Antibody Fv variants against Mini-ribonuclease 3

Target, Mini-ribonuclease 3 from Eubacteriales: MIIPFFTVDLREASASVLAYIGDSVYELYVRCHVAEKFSTSSGKMHKHTIKYSSATSQAVAMRALEKELTEEEDKYYRRGRNSNPNSMSKNAAPADYMEATGFESLLGYLFLDNQNARMEYIISKAFEYIDSQNKG

Starting Fv, numbered sequentially along each chain: VH: QVQLQESGPGLVKPSQTLSLTCSFSAFSLSLPFFQAGWIRQPSGKGLEWLAHILSNDKTYYNPSLKSRLTISKDTSKNQVSLKITSVTAADTAVYFCAHLTFLFKDFVYWGQGTLVTVSS VL: DIQMTQSTSSLSASVGDRVTITCRASQSISNYLNWYQQKPGKAVKLLIYPASNLESGVPSRFSGSGSGTDYTLTISSLQQEDFATYFCQQYGGLPFTFGQGTKLEIK

In silico complex, binder last:
Amino acid sequence: MIIPFFTVDLREASASVLAYIGDSVYELYVRCHVAEKFSTSSGKMHKHTIKYSSATSQAVAMRALEKELTEEEDKYYRRGRNSNPNSMSKNAAPADYMEATGFESLLGYLFLDNQNARMEYIISKAFEYIDSQNKG
Amino acid sequence: QVQLQESGPGLVKPSQTLSLTCSFSAFSLSLPFFQAGWIRQPSGKGLEWLAHILSNDKTYYNPSLKSRLTISKDTSKNQVSLKITSVTAADTAVYFCAHLTFLFKDFVYWGQGTLVTVSS
Amino acid sequence: DIQMTQSTSSLSASVGDRVTITCRASQSISNYLNWYQQKPGKAVKLLIYPASNLESGVPSRFSGSGSGTDYTLTISSLQQEDFATYFCQQYGGLPFTFGQGTKLEIK
Repeated sequence: MIIPFFTVDLREASASVLAYIGDSVYELYVRCHVAEKFSTSSGKMHKHTIKYSSATSQAVAMRALEKELTEEEDKYYRRGRNSNPNSMSKNAAPADYMEATGFESLLGYLFLDNQNARMEYIISKAFEYIDSQNKG
Repeated sequence: QVQLQESGPGLVKPSQTLSLTCSFSAFSLSLPFFQAGWIRQPSGKGLEWLAHILSNDKTYYNPSLKSRLTISKDTSKNQVSLKITSVTAADTAVYFCAHLTFLFKDFVYWGQGTLVTVSS
Repeated sequence: DIQMTQSTSSLSASVGDRVTITCRASQSISNYLNWYQQKPGKAVKLLIYPASNLESGVPSRFSGSGSGTDYTLTISSLQQEDFATYFCQQYGGLPFTFGQGTKLEIK
């Protein structure tokens, strides 16, 4: 596996840069998870990918995860959550979009700080919380 | 905060089955992307990867020992286990369990190890 | 199997020295290489993965470099707590294999 270069000081990276990176990393894990279950049906893969990757689902996960964050993780989550009121999804409530941006910023931080095991734990818990909401 | 603790018999006679257990705390084995494995180290020697298991119960074994190894997990007890059949003196080692990351295949968290001696 | 060779089994150095530890693979492993630190009575620590990425919480005096078959771990200014055995590990193919280790002795 080749790790992409990122030479910007993590403490100087904007919340939007962290969320940008975190969005891609999260999507990779979502797609690996979905493909494991539905590798022969592209329609089912797309449908289930949206289930985990939507701003609404990310917000569900982040709200459930708040109590599990360390002080440093909470800092990066809050920077993302509070960072970009100018870019709203048409399909998400403003609060959900803010939570999702915080979630992606947290994941971007963990990834760029080389906390891979912690990042995978957070993503795994997110999937559990999202699955528990979708009983039906 | 993830902690791993190995438990084993200490002493095993040749030809018997060696059974090891790794208990995880602050981490659930039922989570997606969970991976854990076993590595051993004979006295004064290097590390040897033995096996690892994924969250979906897929298993991987070192081919040199594959016929003697069984790795399993018990999500209700939050434990990963290893069995080695037909042991000999060559199986005397410190046995470590470790958490393996999904993306980079690094052994990020290790237990402190448990010594197993195979002797008559 | 991919063999990992650490040609130096033991290395003596003083606090403040720059130390390099080498690891060679029997075939190219495309930077799929990790470095670990082992101290007596303590859990093994991941230092570097792959090849040059420093694990969170590892001091910046540690660095990794290399490509293809040849890799190095460098400690830029040796500290008293760096007395340990250092192992490389490849994951370019199964079985995962480790170098024999290099014991760093501080004088």

All structures and outcomes here were computed, and none was measured experimentally.

1. The model indicated that heavy P32A/light N53R strengthened the interface with the target. In CDR-L2, light N53 had rested against target I3. The longer arginine kept that contact, reached target N114 and hydrogen-bonded to the backbone of target L112. In CDR-H1, heavy P32 had lain against target H33 and S124, with a backbone hydrogen bond to the latter, whereas alanine only grazed that surface. Arginine suits exposed backbone carbonyls and may have supplied the gain, but the two mutations were not separated. Both entered the working design.

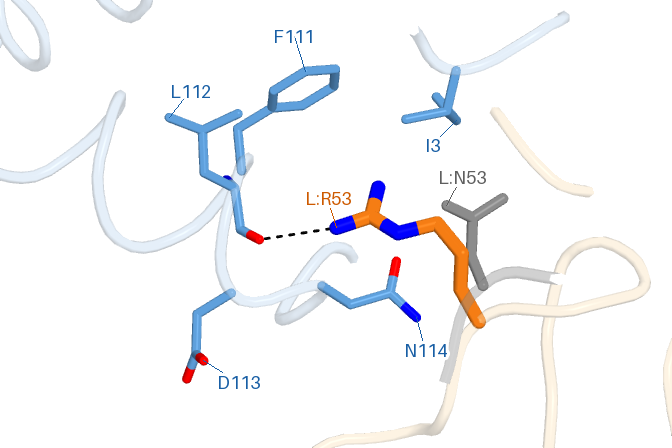
Light N53R beside target I3, L112 and N114, with the old side chain in gray, the new one in orange and target residues in blue. Here and below, any dashes link polar atoms that lie close in one sampled model; only those that persist from model to model count as bonds in the text.

2. Predicted binding of the heavy L54R/light Y32N variant showed a gain over the working design. Heavy L54 in CDR-H2 had made no lasting contact, while arginine formed a salt bridge with target E36, which lost its hydrogen bond to heavy N56. In CDR-L1, light Y32 had packed against target M1 and bonded to its backbone, and the smaller asparagine only brushed it. Heavy F33 also gained contact with target I123 and a backbone hydrogen bond to target S124. Pairing a positive charge with the helix glutamate was a plausible benefit, though not tested alone. Both mutations were carried forward.

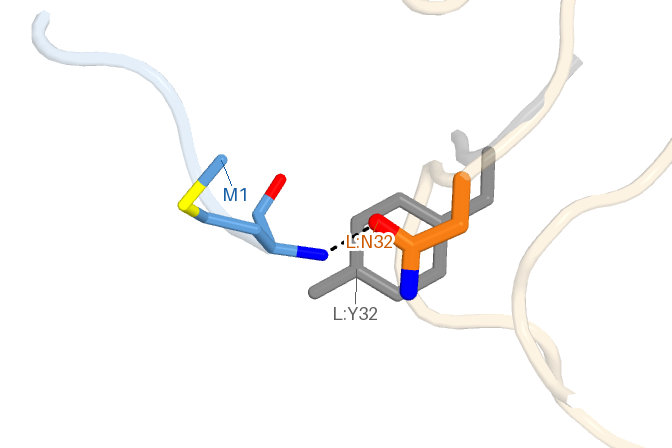
Light Y32N beside target M1.

3. When heavy T101S/light R53N was introduced, the modelled complex was weaker. Heavy T101 in CDR-H3 had sat against target A117. Serine, one methyl group smaller, lost that contact and only skimmed target N116 and E120. Light R53 had contacted target I3 and N114 and, in the current model, bonded to the backbone of target F111. Asparagine fell short of that bond, and light Y49 lost a backbone hydrogen bond to target N114. Either shortened side chain could have contributed, and neither was kept.

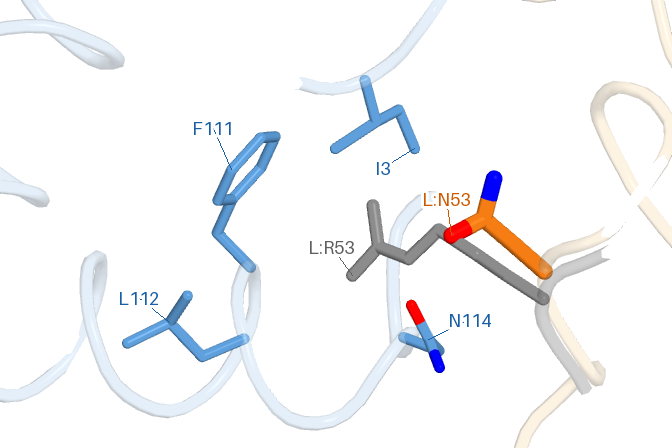
Light R53N beside target I3, F111, L112 and N114.

4. According to the model, heavy F27L/F104L greatly weakened the interface. Heavy F27 in CDR-H1 had leaned on target Y121, and heavy F104 in CDR-H3 had lain among target M1, I3 and N116. The leucines preserved hydrophobic character but removed both rings. The variant could not be placed reliably on the target, so there were no new contacts to explain the loss or assign it to one mutation. The working design was unchanged.

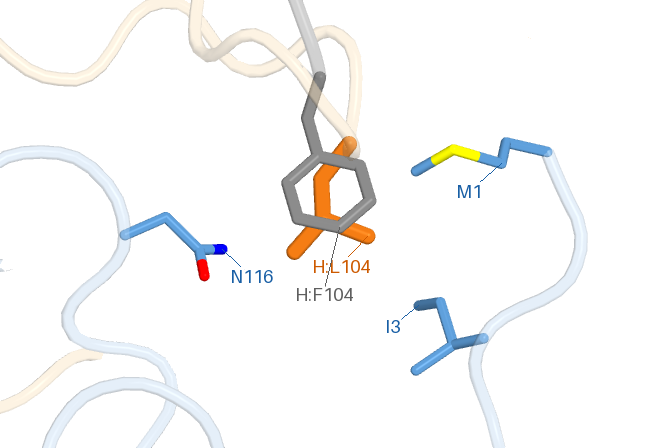
Heavy F104L with target M1, I3 and N116.

5. For heavy F104D/light N31Y, computed binding was on a par with the working design. Aspartate at heavy 104 replaced the ring's packing with hydrogen bonds to target N116 and the backbone of target M1. Light N31 in CDR-L1 had lacked a stable partner, while tyrosine settled against target I2. Light P50 also gained contact with target M1 and I2, and light R53 bonded to the target M1 backbone. These additions around the target's N-terminus may have offset the missing ring. The pair was not adopted.

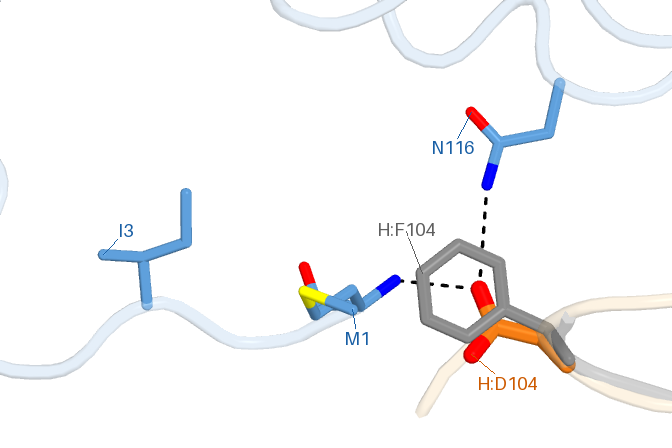
Heavy F104D beside target M1, I3 and N116.

6. With heavy F27I/F102Y, the predicted complex was about as tight as before. Isoleucine at heavy 27 gave up the contact with target Y121. Tyrosine at heavy 102 in CDR-H3 retained the phenylalanine's packing against target Y29 and C32 and its backbone hydrogen bond to target E120, and added a hydrogen bond to target E36. A gain and a loss may have cancelled, or both may have been small. Since the heavy F27 and F104 rings had now each been removed in a neutral variant, neither alone readily explained step 4. The working design stayed as it was.

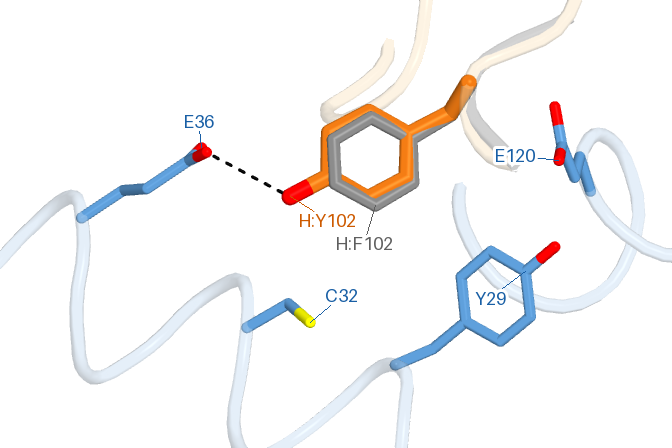
Heavy F102Y beside target Y29, C32, E36 and E120.

7. The model suggested that light Y49N left the strength of the interface intact. This framework tyrosine had lain against target N114 and N116 and hydrogen-bonded to both backbones. Asparagine lost the packing but kept its own backbone bond to target N114 and bonded to target N116. Meanwhile, heavy T101 gained contact with target N116, and heavy F104 with target F111 and M119, so CDR-H3 may have compensated for the smaller residue. The mutation was not retained.

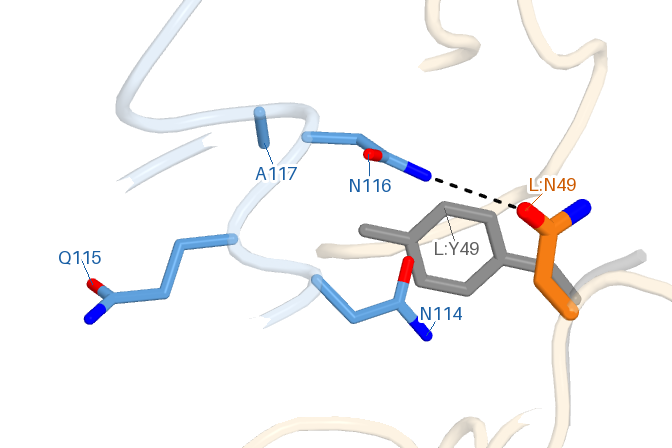
Light Y49N beside target N114, Q115, N116 and A117.

8. Predicted binding for light S30V matched that of the working design. Serine in CDR-L1 had only grazed target I2, and valine packed against it. The two nonpolar side chains were chemically suited, but this contact near the end of the target chain apparently added little. Serine was kept.

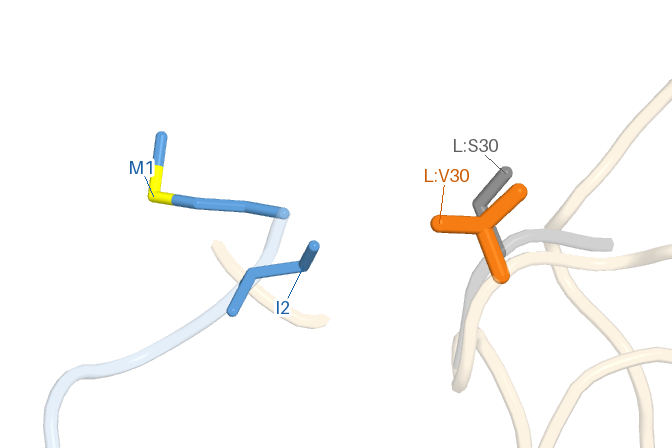
Light S30V beside target M1 and I2.

9. When light S30W was introduced, the modelled complex was essentially no different in strength. Despite its size, tryptophan made only glancing contact with target M1 and I2, much as serine had with the latter. The position seemed to have room for a large ring without offering a pocket to bury it. The mutation was set aside.

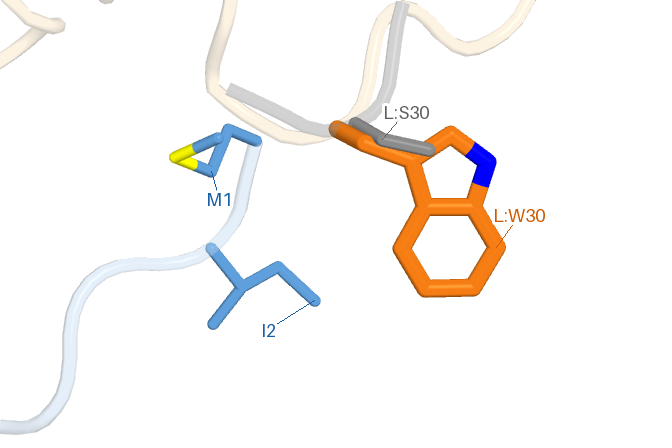
Light S30W beside target M1 and I2.

10. In the model, heavy F102Q/light N32T weakened the interface. Glutamine at heavy 102 preserved the backbone hydrogen bond to target E120 but lost the ring's packing against target Y29 and C32. At light 32, threonine touched target M1 as faintly as asparagine had. The clearer change was therefore on the heavy chain, where a flexible amide probably covered the nonpolar patch poorly, although the light mutation could not be excluded. Neither was carried forward.

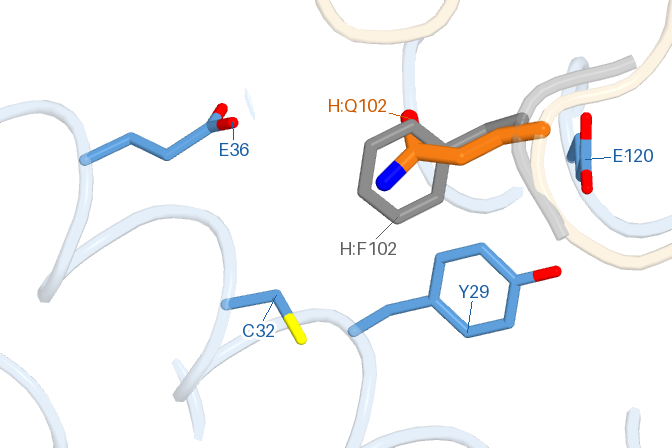
Heavy F102Q beside target Y29, C32, E36 and E120.

11. The heavy R54K variant came out level with the working design in predicted binding. Lysine maintained the salt bridge with target E36, and heavy N56 regained its hydrogen bond to that glutamate. This suggested that positive charge mattered more here than arginine's particular shape. Arginine remained in place.

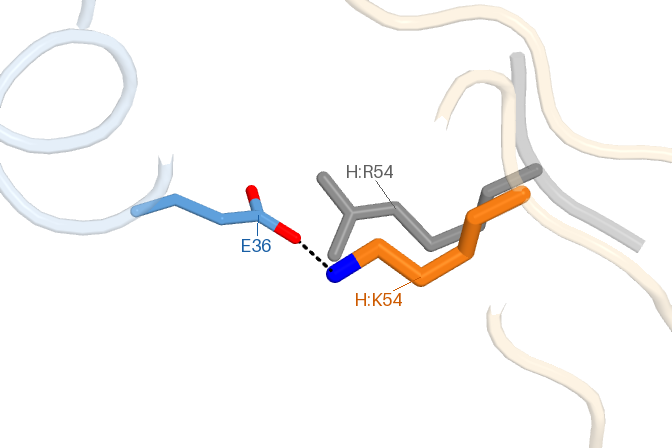
Heavy R54K beside target E36.

12. With heavy L31Q/F102H, the computed complex was far weaker. Heavy L31 in CDR-H1 had fitted against target Y121, S124 and K125 along one helix, while heavy F102 had covered target Y29 and C32 on another. No dependable binding arrangement emerged for the variant, so its contacts could not be read. Making two hydrophobic contacts more polar at once was a plausible cause, with the share of each unknown. The pair was dropped.

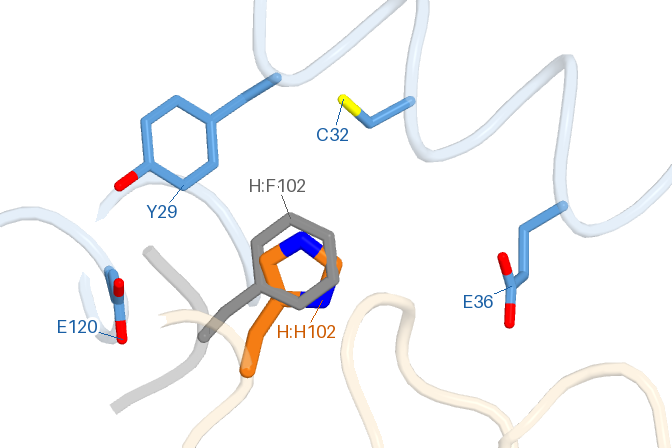
Heavy F102H with target Y29, C32, E36 and E120.

13. The model indicated that heavy D106S strengthened the interface. Aspartate in CDR-H3 had only brushed target N116, and serine made no persistent target contact. Elsewhere, light S56 gained a hydrogen bond to target D113. The contacts at the mutated position did not explain the gain. Removing a charge with no target partner might have lowered the cost of shedding water, or let the loop settle differently. Heavy D106S joined the working design.

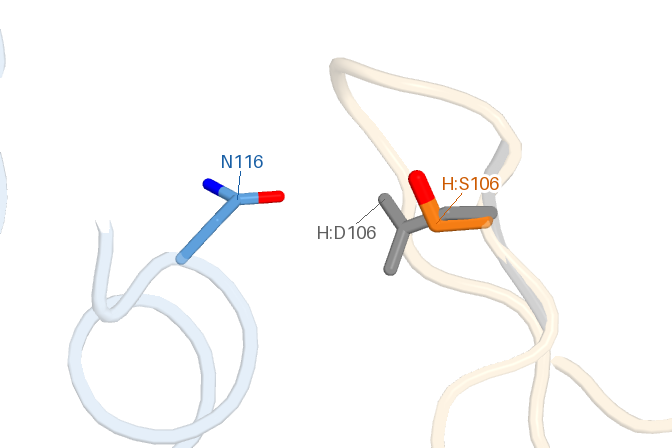
Heavy D106S beside target N116.

14. Light Y49N, examined now alongside heavy S106, gave predicted binding on a par with the working design. Asparagine kept the backbone hydrogen bond to target N114 but lost the tyrosine's packing and other bonds at target N114 and N116. Heavy F104 gained contact with target M1. As in step 7, the ring appeared dispensable while the main-chain bond persisted. Tyrosine was retained.

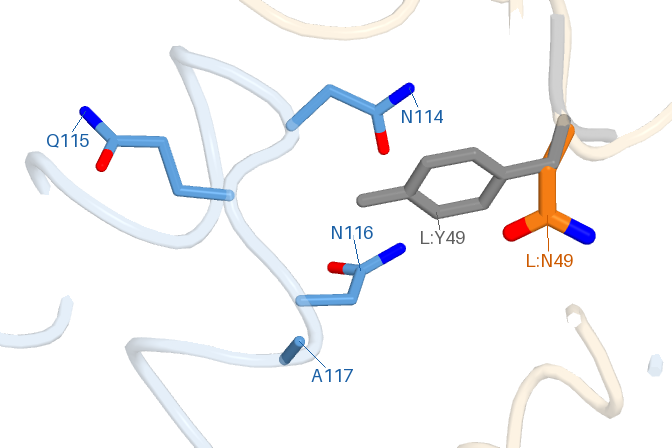
Light Y49N with target N114, Q115, N116 and A117.

15. When light S30Y was introduced, the predicted strength of the complex hardly changed. Tyrosine lay against target I2, which serine had scarcely reached, and the hydrogen bond from light S56 to target D113 was lost. Together with the valine and tryptophan variants, this suggested that extra bulk at light 30 offered little. The mutation was not kept.

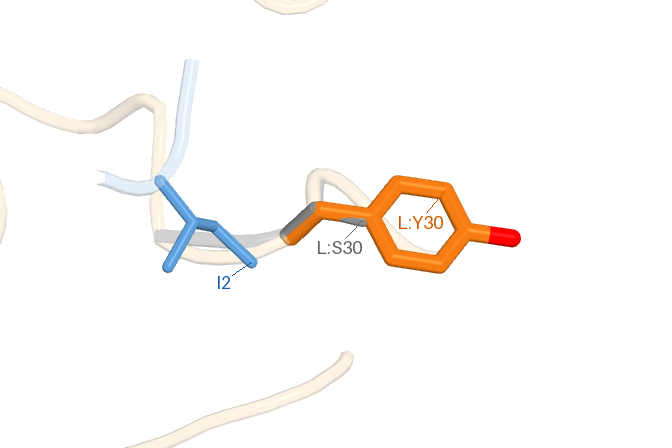
Light S30Y beside target I2.

16. According to the model, heavy F102I/F104N severely weakened the interface. Isoleucine at heavy 102 kept the backbone hydrogen bond to target E120 and rested against that residue, but no longer covered target Y29 and C32. Heavy F104 had packed against target I3 and N116, whereas asparagine only skimmed target M1 and N116. A new contact between heavy F33 and target S124 evidently did not compensate. Isoleucine's branched shape may have been a poor substitute for a flat ring, and asparagine lacked the hydrogen bonds that aspartate had made in step 5. The two effects were not separated, and the pair was discarded.

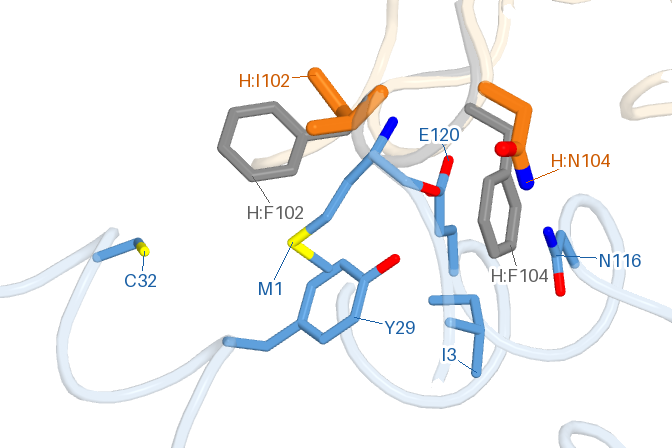
Heavy F102I/F104N beside target M1, I3, Y29, C32, N116 and E120.

The best design overall was the working design from step 13, carrying heavy P32A/L54R/D106S and light Y32N/N53R. It ranked far above the start in predicted binding, and its interface was modelled with confidence.

Final Fv: VH: QVQLQESGPGLVKPSQTLSLTCSFSAFSLSLAFFQAGWIRQPSGKGLEWLAHIRSNDKTYYNPSLKSRLTISKDTSKNQVSLKITSVTAADTAVYFCAHLTFLFKSFVYWGQGTLVTVSS VL: DIQMTQSTSSLSASVGDRVTITCRASQSISNNLNWYQQKPGKAVKLLIYPASRLESGVPSRFSGSGSGTDYTLTISSLQQEDFATYFCQQYGGLPFTFGQGTKLEIK

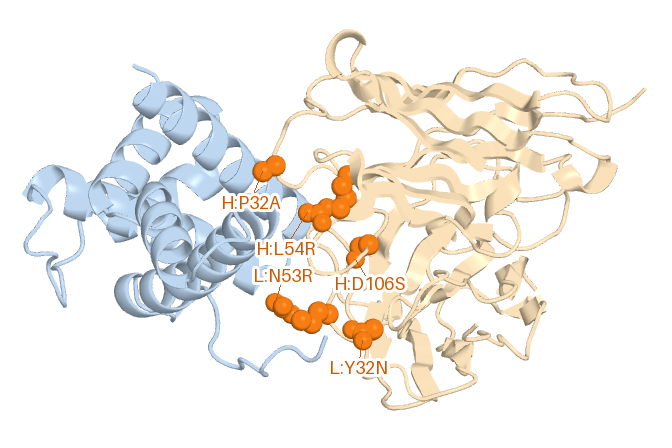
The whole final complex, with the target in pale blue, the binder in pale orange and the side chains that differ from the start as orange spheres.

The predictions favored a binder that covered the target's helices with hydrophobic heavy-chain residues. In the final model, heavy L31 lay on target Y121, S124 and K125, heavy F33 on target Y29, I123 and F127, and heavy F102 on target Y29 and C32. Heavy T101, V108 and Y109 surrounded target A117, and the backbones of heavy F102 and L103 bonded to target E120. Phenylalanine or tyrosine appeared to suit heavy 102, since every variant with glutamine, histidine or isoleucine there fared worse, although each carried a second mutation.

Around that core, the predictions favored arginine or lysine at heavy 54 opposite target E36, and serine over aspartate at heavy 106. They also favored designs with arginine at light 53, long enough to reach the backbone of target F111 or L112, while light Y49, L54 and S56 hydrogen-bonded along target D113 to N116. Light 49 tolerated asparagine, and enlarging light 30 brought no predicted benefit. Heavy F104 was replaced without loss only in a variant that added hydrogen bonds and nearby packing. The main thing to avoid was changing two of the heavy chain's hydrophobic contact residues together without replacing their interactions, as all three of the largest predicted losses involved such a pair.